The target was an antitoxin of the HicB family, from a toxin-antitoxin system of Actinomycetes. Its binding site combined an exposed edge of beta sheet with the face of a neighboring helix, and the binder was a 70-residue miniprotein. All structures and outcomes described here were computed, so every statement about binding is a prediction from a modeled interface and not a measurement.

Target sequence: MTDFTARVVRDGKFWFITVDGVDGATQARTVREIEPMARDYISIMLGLPESEIMLATHIQLPAGAQAHLDRMAALRRESARAQTEAAEESRSAARELKASGLTTREVGSLMGVSHQRAHQLLSA

Starting binder sequence: MSRREYLFQIDSPSEELKRLRELLSPSMELSFREDGGRVYVVLTAYDDTEETREQAREILKEIQEIIAKE

Here is the predicted structure of the unmutated complex.
Amino acid sequence: MTDFTARVVRDGKFWFITVDGVDGATQARTVREIEPMARDYISIMLGLPESEIMLATHIQLPAGAQAHLDRMAALRRESARAQTEAAEESRSAARELKASGLTTREVGSLMGVSHQRAHQLLSA
Amino acid sequence: MSRREYLFQIDSPSEELKRLRELLSPSMELSFREDGGRVYVVLTAYDDTEETREQAREILKEIQEIIAKE
């Protein structure tokens, strides 16, 4: 239940790792190794089981690259929300068509989906 | 991930730090590295066995104590 922050910078061919509040440093050869190396380092220096370590990793990237990654993540979140909302609207439309007296087959035809898909929308 | 390095920034290699080499098992090495105008003492562990981890912990404590006194 102890929170740690690892700060990571590229240093030649290695990633140099320090941890806030922990003396010294360690290194990782690849990005994939950063978290395990930092966790091991905290464990050995403080005598904590690795399962008790809550670790956040902060990798220093060029500012331009970081900005693009931030925008990409925001766009992905917007896309996921839009997909969820579209699915909700699809189910609502199917239900209204069915309630107006249409058969499941007619619902599918009007919505441009298969009979099977229309049935799935109405069963959710 | 068997090889591990533990680095501590120092002003210069002291005799106390150099003497720690005498305590090392064959699975470990103590060295001094200069990088970017900074000097480090580096403990390298060549395996991650529990025996090596226990020994490394003891050496790391010694390094910290020596650095704190200086």
């Amino acid at each position: 239940m102890t929170d740690f922050t690892a700060r990571v910078v590229r240093d030649g061919k290695f990633w140099f790792i320090t941890v806030d509040g922990v003396d010294g440093a360690t290194q990782a050869r690849t990005v994939r190794e950063i978290e395990p190396m930092a966790r091991d380092y905290i464990s050995i220096m403080l005598g904590l089981p690795e399962s008790e370590i809550m670790l956040a990793t902060h990798i220093q990237l060029p500012a331009g690259a970081q900005a693009h990654l931030d925008r990409m993540a925001a766009l992905r979140r917007e896309s996921a929300r839009a997909q969820t909302e579209a699915a909700e609207e699809s189910r609502s439309a199917a239900r209204e068509l069915k309630a107006s007296g249409l058969t499941t087959r007619e619902v599918g035809s009007l919505m441009g989906v298969s009979h099977q898909r229309a049935h799935q929308l109405l069963s959710a | 991930m068997s090889r591990r390095e533990y680095l501590f920034q120092i002003d210069s290699p002291s005799e106390e730090l150099k003497r720690l080499r005498e305590l090392l098992s064959p699975s470990m090495e103590l060295s001094f590295r200069e990088d970017g105008g900074r000097v480090y003492v580096v403990l390298t562990a060549y395996d991650d066995t529990e025996e090596t981890r226990e020994q490394a912990r003891e050496i790391l404590k010694e390094i910290q104590e020596i650095i704190a006194k200086e």

On the sheet side of the site, the target presented D11, F14, F16, A25, T26 and Q27, with D23 and G24 in an adjoining loop. The helical side offered the acidic E33 and D40, the small polar S43, and a largely hydrophobic surface made of P36, M37, Y41, I44 and M45.

The starting binder laid its first strand along the target's sheet edge, where binder E5 and L7 made backbone hydrogen bonds to target T26 and A25. From that strand, binder Y6 hydrogen-bonded to target D40 and rested against Y41 and I44. The binder's second helix covered target I44 and M45, and its other strands reached toward D11, F16 and Q27. Each mutant was compared with the parent sequence, meaning the best design up to that point. Every replacement was in the binder.

The first mutant combined R3S, R53Q and R57H, and its predicted binding was far weaker. Binder R3, in the N-terminal loop, had been near the like-charged target R29. In the second helix, R53 had formed a salt bridge with target D40, and R57 had lain against target I44. The mutant could not be placed reliably on the target, so its new contacts were unknown. Removing a repulsion at position 3 might have helped, but glutamine cannot form a salt bridge and histidine lacks arginine's long, flexible reach. The loss could not be assigned to any one replacement.

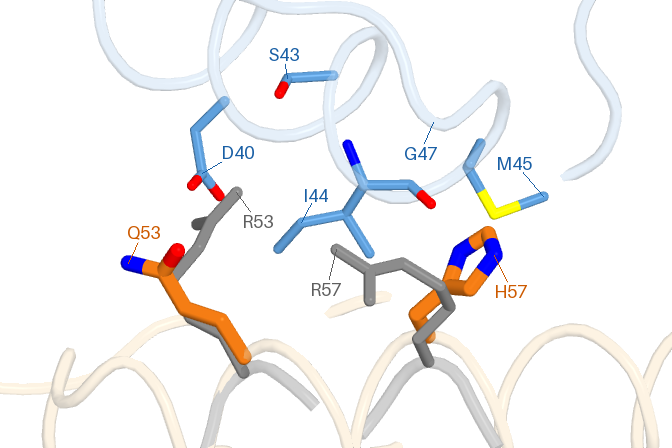
Binder replacements R57H and R53Q near target D40, S43, I44 and M45, with old side chains in gray, new ones in orange and target residues in blue. Each close-up shows one of several predicted models, with close polar atoms joined by dashes; the text follows the consensus of the predictions, so the two can differ.

R4Q, Y40W and L60F, made together, were strongly disfavored by the calculation. In the parent sequence, binder R4 on the first strand paired its charge with target D40, Y40 on the third strand touched target F16, and L60 on the second helix covered target I44 and M45. Again no dependable bound arrangement emerged. This mutant removed a charge and enlarged two hydrophobic side chains, so crowding was a plausible explanation, though an untested one.

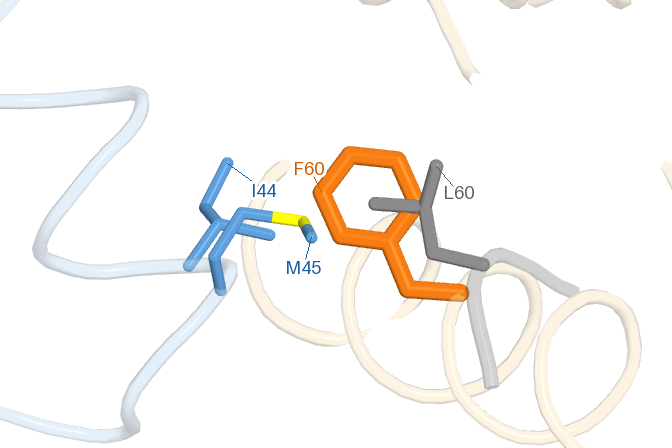
Binder L60F beside target I44 and M45.

With F8I alone, the binder was predicted to bind worse. The ring of F8, on the first strand, had spread across target D23, G24 and M45, whereas isoleucine only grazed G24. Glycine has no side chain and leaves a flat patch of backbone that an aromatic ring can cover well, and the shorter, branched isoleucine probably could not fill that space. Binder R4 gained contact with target M37, and R53 a salt bridge with target E50, but these did not make up the difference.

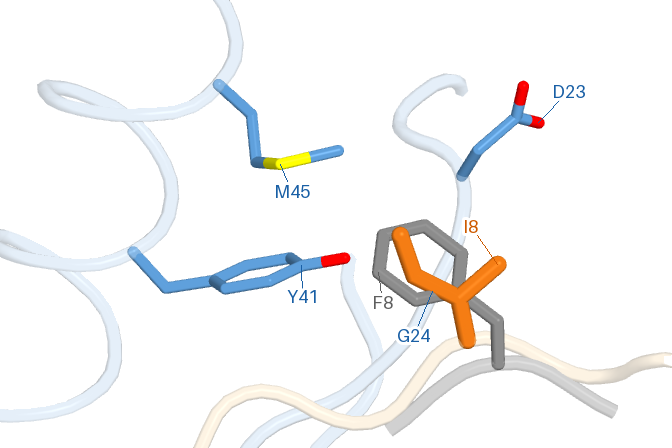
Binder F8I with target D23, G24, Y41 and M45.

M1Y left predicted affinity about where it had been. The binder's N-terminal methionine had leaned on target P36 and M37, while tyrosine found no lasting partner, and binder R4 picked up contact with M37. Chain ends are often mobile, and these terminal contacts apparently contributed little or were easily replaced. The parent sequence was retained.

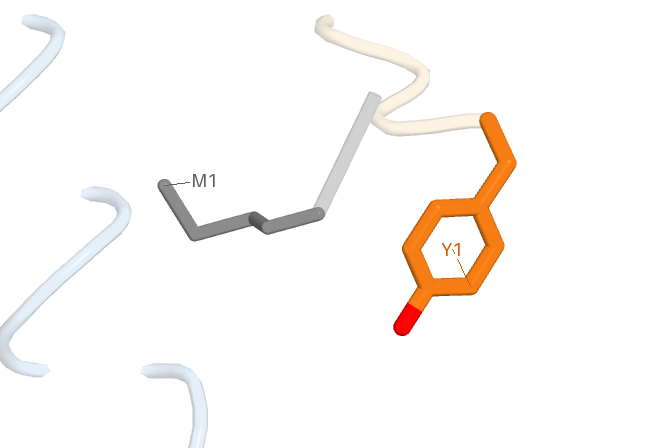
Binder M1Y, with the old binder laid onto the new pose and no target residue near enough to draw.

Predicted binding was stronger for E5D. Glutamate at this first-strand position had bonded to target T26 only through its backbone. Aspartate preserved that bond, added a hydrogen bond to target Q27 and nestled against the same residue. The two acids carry the same charge and differ by one methylene group, so the gain most likely came from geometry, with the shorter side chain holding its carboxylate where the glutamine could meet it. Binder M1 meanwhile came away from target P36 and M37. This mutant became the parent sequence.

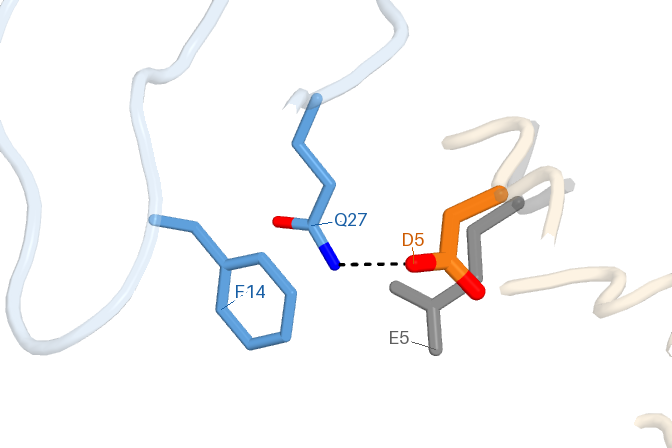
Binder E5D with target F14 and Q27.

A56V was neither favored nor disfavored by the calculation. Alanine, in the second helix, had scarcely reached target I44, and the larger valine made proper contact, as did binder R53. However, binder L60 lost its hold on target I44 and M45. The hydrophobic contact seemed to have shifted along the helix without a net benefit, and the replacement was not kept.

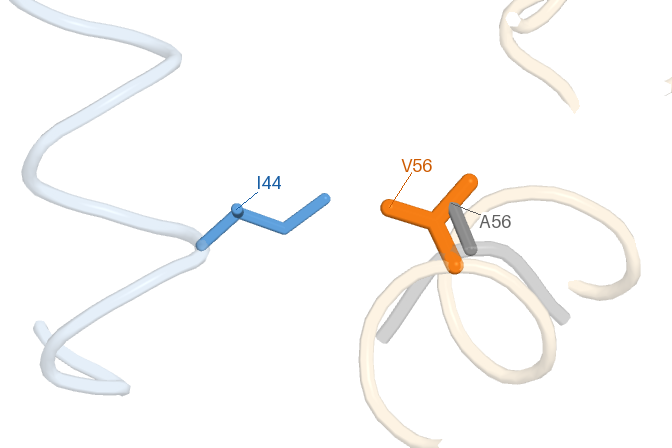
Binder A56V next to target I44.

The combination of D5E, A56L and L60F was predicted to bind much worse. Going back to glutamate at position 5 kept the backbone bond to target T26 but gave up the interactions with Q27. Binder L56 reached target I44, and F60 touched Y41 as well as I44 and M45. Binder M1 and R53 also gained contacts, with target E33 and I44 respectively. Undoing E5D probably accounted for part of the loss, and the two bulkier side chains may have fitted poorly between the helices, although the contacts themselves did not show this. Touching more of the target was no guarantee of a better prediction.

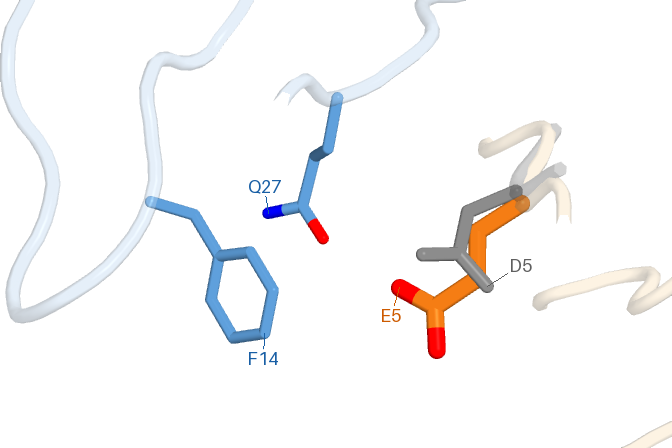
Binder D5E with target F14 and Q27.

Q64R made no appreciable difference to predicted binding. In the parent sequence, this glutamine near the end of the second helix hydrogen-bonded to target D23 and touched M45. Arginine turned the hydrogen bond into a salt bridge and stayed against M45, while binder L60 lost contact with that methionine. A salt bridge at the edge of an interface competes with water, which may be why it offered no advantage. Glutamine stayed.

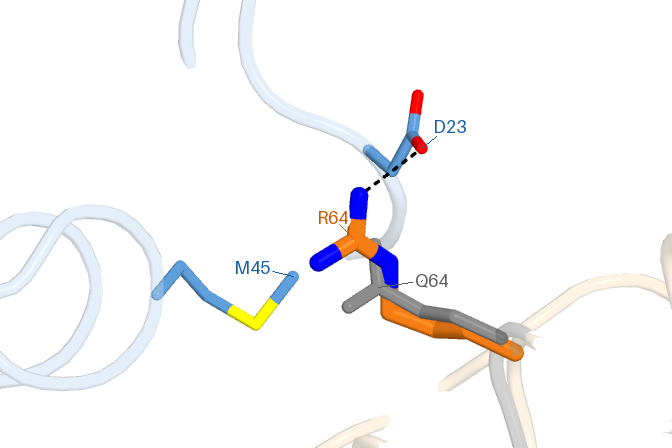
Binder Q64R with target D23 and M45.

A mutant carrying D35S, A56V and L60I had higher predicted affinity. On the second strand, binder D35 had sat close to target D11, placing two negative charges together, and serine replaced that pairing with a hydrogen bond. In the second helix, V56 and R53 now met target I44, while I60 touched only M45, where leucine had covered both. Since A56V alone had changed little, the gain presumably involved D35S, L60I or the way the replacements worked together. Relief of charge repulsion was an attractive explanation, but it was not tested separately. All three replacements passed into the new parent sequence.

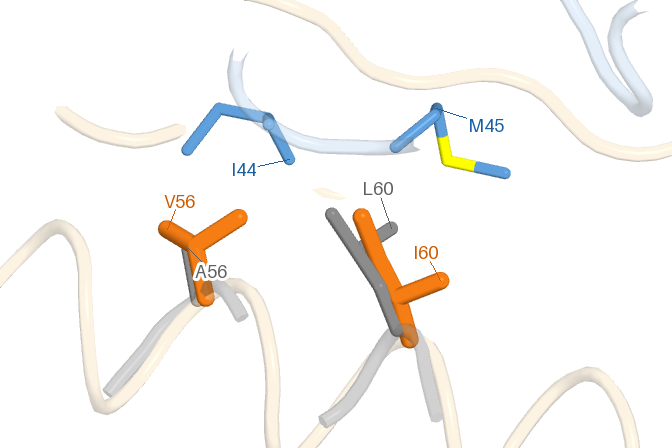
Binder L60I and A56V against target I44 and M45.

R53Q on its own was disfavored by the calculation. By this stage the arginine formed a salt bridge with target D40, hydrogen-bonded to S43 and lay along I44. Glutamine kept only the I44 contact, and neighboring binder V56 lost its own contact with that residue. Arginine likely suited this spot because its aliphatic stem could cover a hydrophobic side chain while its charged tip reached polar partners. The result also suggested that R53Q had contributed to the first mutant's poor showing.

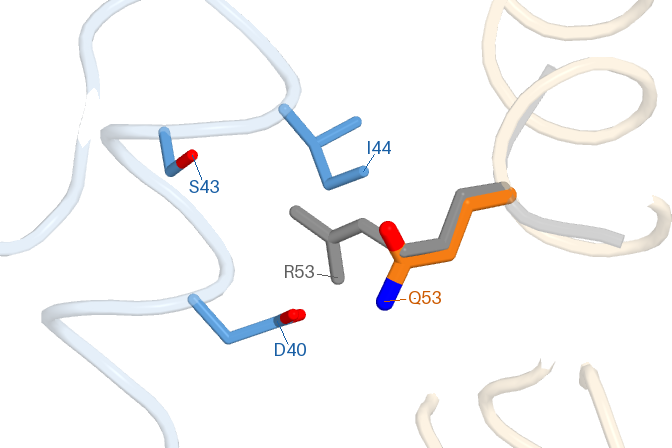
Binder R53Q with target D40, S43 and I44.

For S27A, R33Q and E62L together, predicted affinity was essentially unchanged. Binder positions 27, in a loop, and 62, in the second helix, had no persistent target contact before or after. On the second strand, R33 had formed a salt bridge with target D11 and a hydrogen bond with Q27, and glutamine retained only the hydrogen bond. That salt bridge therefore appeared dispensable, unless the other replacements masked its loss. None of the three was adopted.

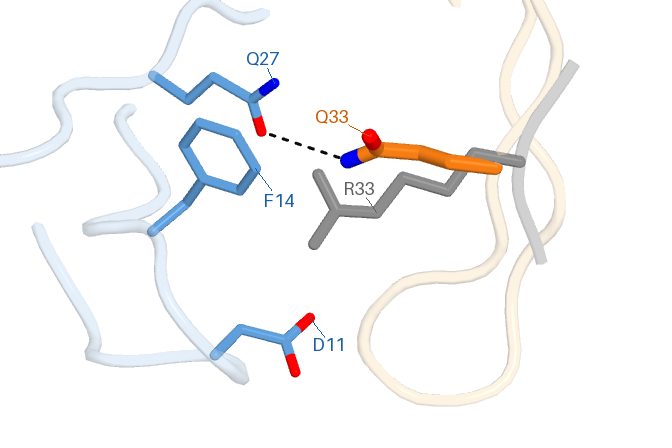
Binder R33Q with target D11, F14 and Q27.

Predicted binding became far weaker when R4Y, F8H and Y40T were combined. Binder R4 had engaged target M37 and D40, F8 had covered D23, G24 and M45, and Y40 had rested on F16. The model gave no trustworthy placement for the mutant. Histidine is smaller and more polar than phenylalanine, and threonine is much shorter than tyrosine, so two aromatic contacts may have been compromised at once. That reading agreed with F8I, but this mutant could not separate the replacements.

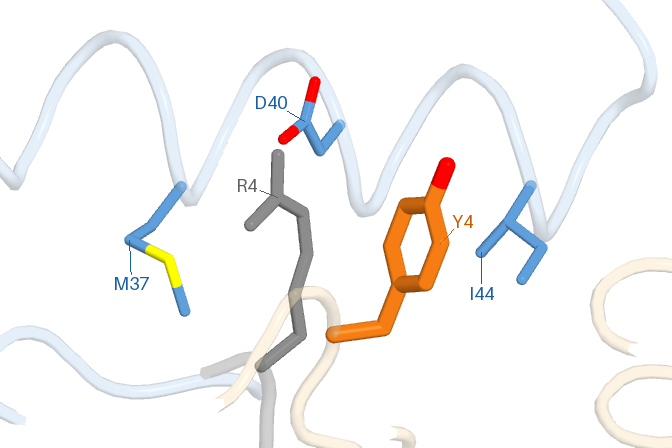
Binder R4Y with target M37, D40 and I44.

Q64R, now made in the parent sequence containing S35, V56 and I60, was predicted to bind about as well as that parent. Glutamine had only hydrogen-bonded to target D23, whereas arginine formed a salt bridge with it and pressed against both D23 and M45. The added contacts again brought no clear benefit, suggesting that either polar side chain served here, and Q64 remained.

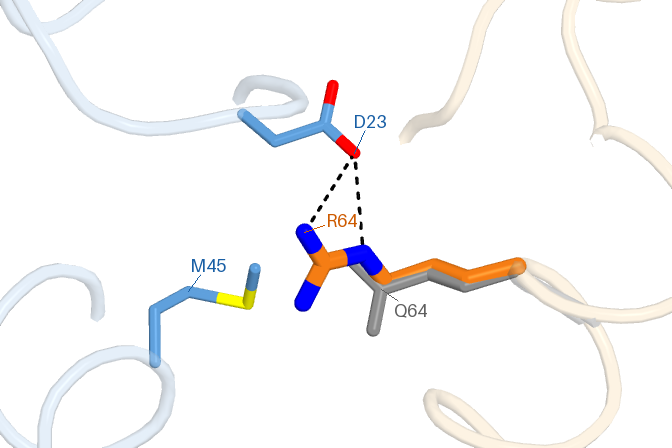
Binder Q64R alongside target D23 and M45.

R4Y by itself barely moved predicted affinity. Tyrosine lay against target M37 and D40 as arginine had, but without the salt bridge. Covering this surface seemed to be enough, perhaps because D40 had other partners in the binder, including R53. The large loss with R4Y, F8H and Y40T thus pointed toward F8H, Y40T or the combination. The parent sequence kept its arginine.

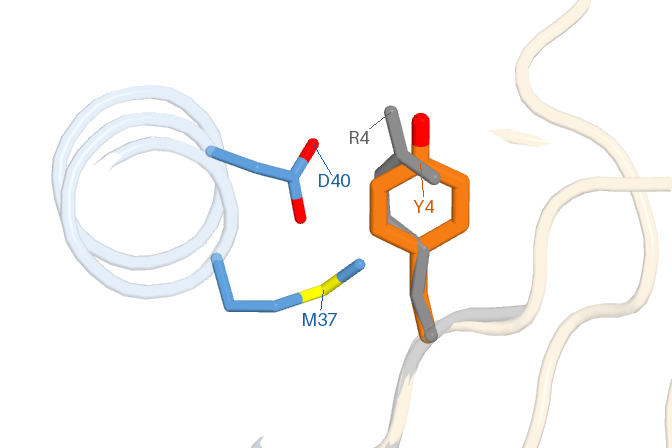
Binder R4Y against target M37 and D40.

The calculation was indifferent to S12E. Neither serine nor glutamate in this binder loop made a sustained contact with the target, so the added negative charge had no evident partner to attract or repel. It was not carried forward.

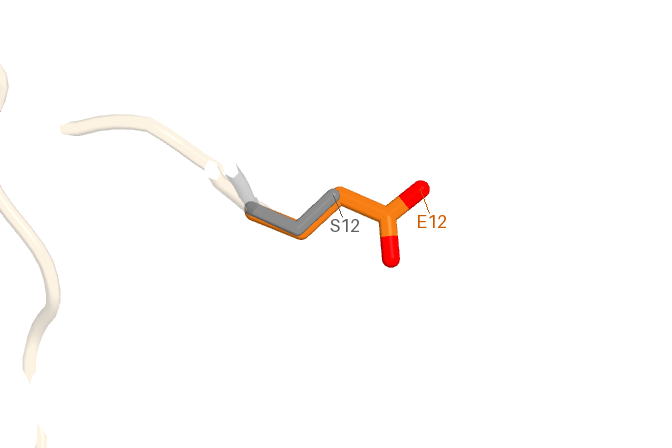
Binder S12E, with no target residue close enough to draw.

R19G also left predicted binding much the same and was set aside. This position, in the binder's first helix, stayed clear of the target with either residue. Glycine generally destabilizes helices, however, and an unchanged interface prediction said little about that cost to the binder's own fold.

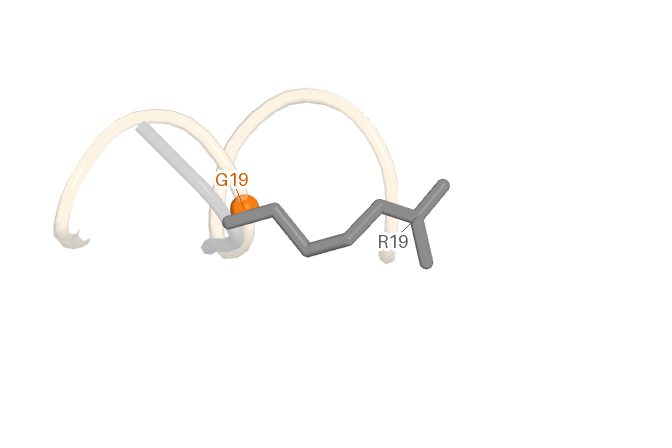
Binder R19G, with no target residue within drawing range.

The best design overall carried E5D, D35S, A56V and L60I. It was predicted to bind far better than the starting binder, and its interface was modeled with confidence.

Final binder sequence: MSRRDYLFQIDSPSEELKRLRELLSPSMELSFRESGGRVYVVLTAYDDTEETREQVREIIKEIQEIIAKE

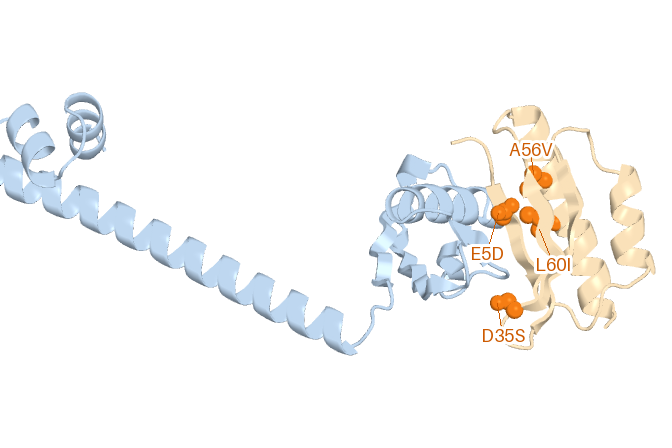
The whole final complex, with the target in pale blue, the binder in pale orange and the side chains that differ from the start as orange spheres.

Taken together, the predictions favored a binder whose first strand paired with target A25 and T26, with a short acidic side chain at binder position 5 to engage target Q27 and a phenylalanine at position 8 to cover D23, G24 and M45. Binder Y6 and L7 lay at the center of this interface but were never varied, and binder Y40, against target F16, was changed only in combinations that fared badly. At position 53, the predictions favored arginine, which reached target D40, S43 and I44. The best design also placed a neutral hydrogen-bonding serine at position 35, opposite target D11, and moderately sized valine and isoleucine at positions 56 and 60, over target I44 and M45, although their separate contributions were unresolved.

Binder positions 1, 4, 33 and 64 tolerated the alternatives Y1, Y4, Q33 and R64, and replacements away from the interface offered no predicted gain. The clearest things to avoid were lengthening D5 to glutamate, exchanging the ring of F8 for isoleucine and giving up R53 for glutamine. More tentatively, the predictions argued against an acid facing target D11 and against bulkier side chains at binder positions 56 and 60.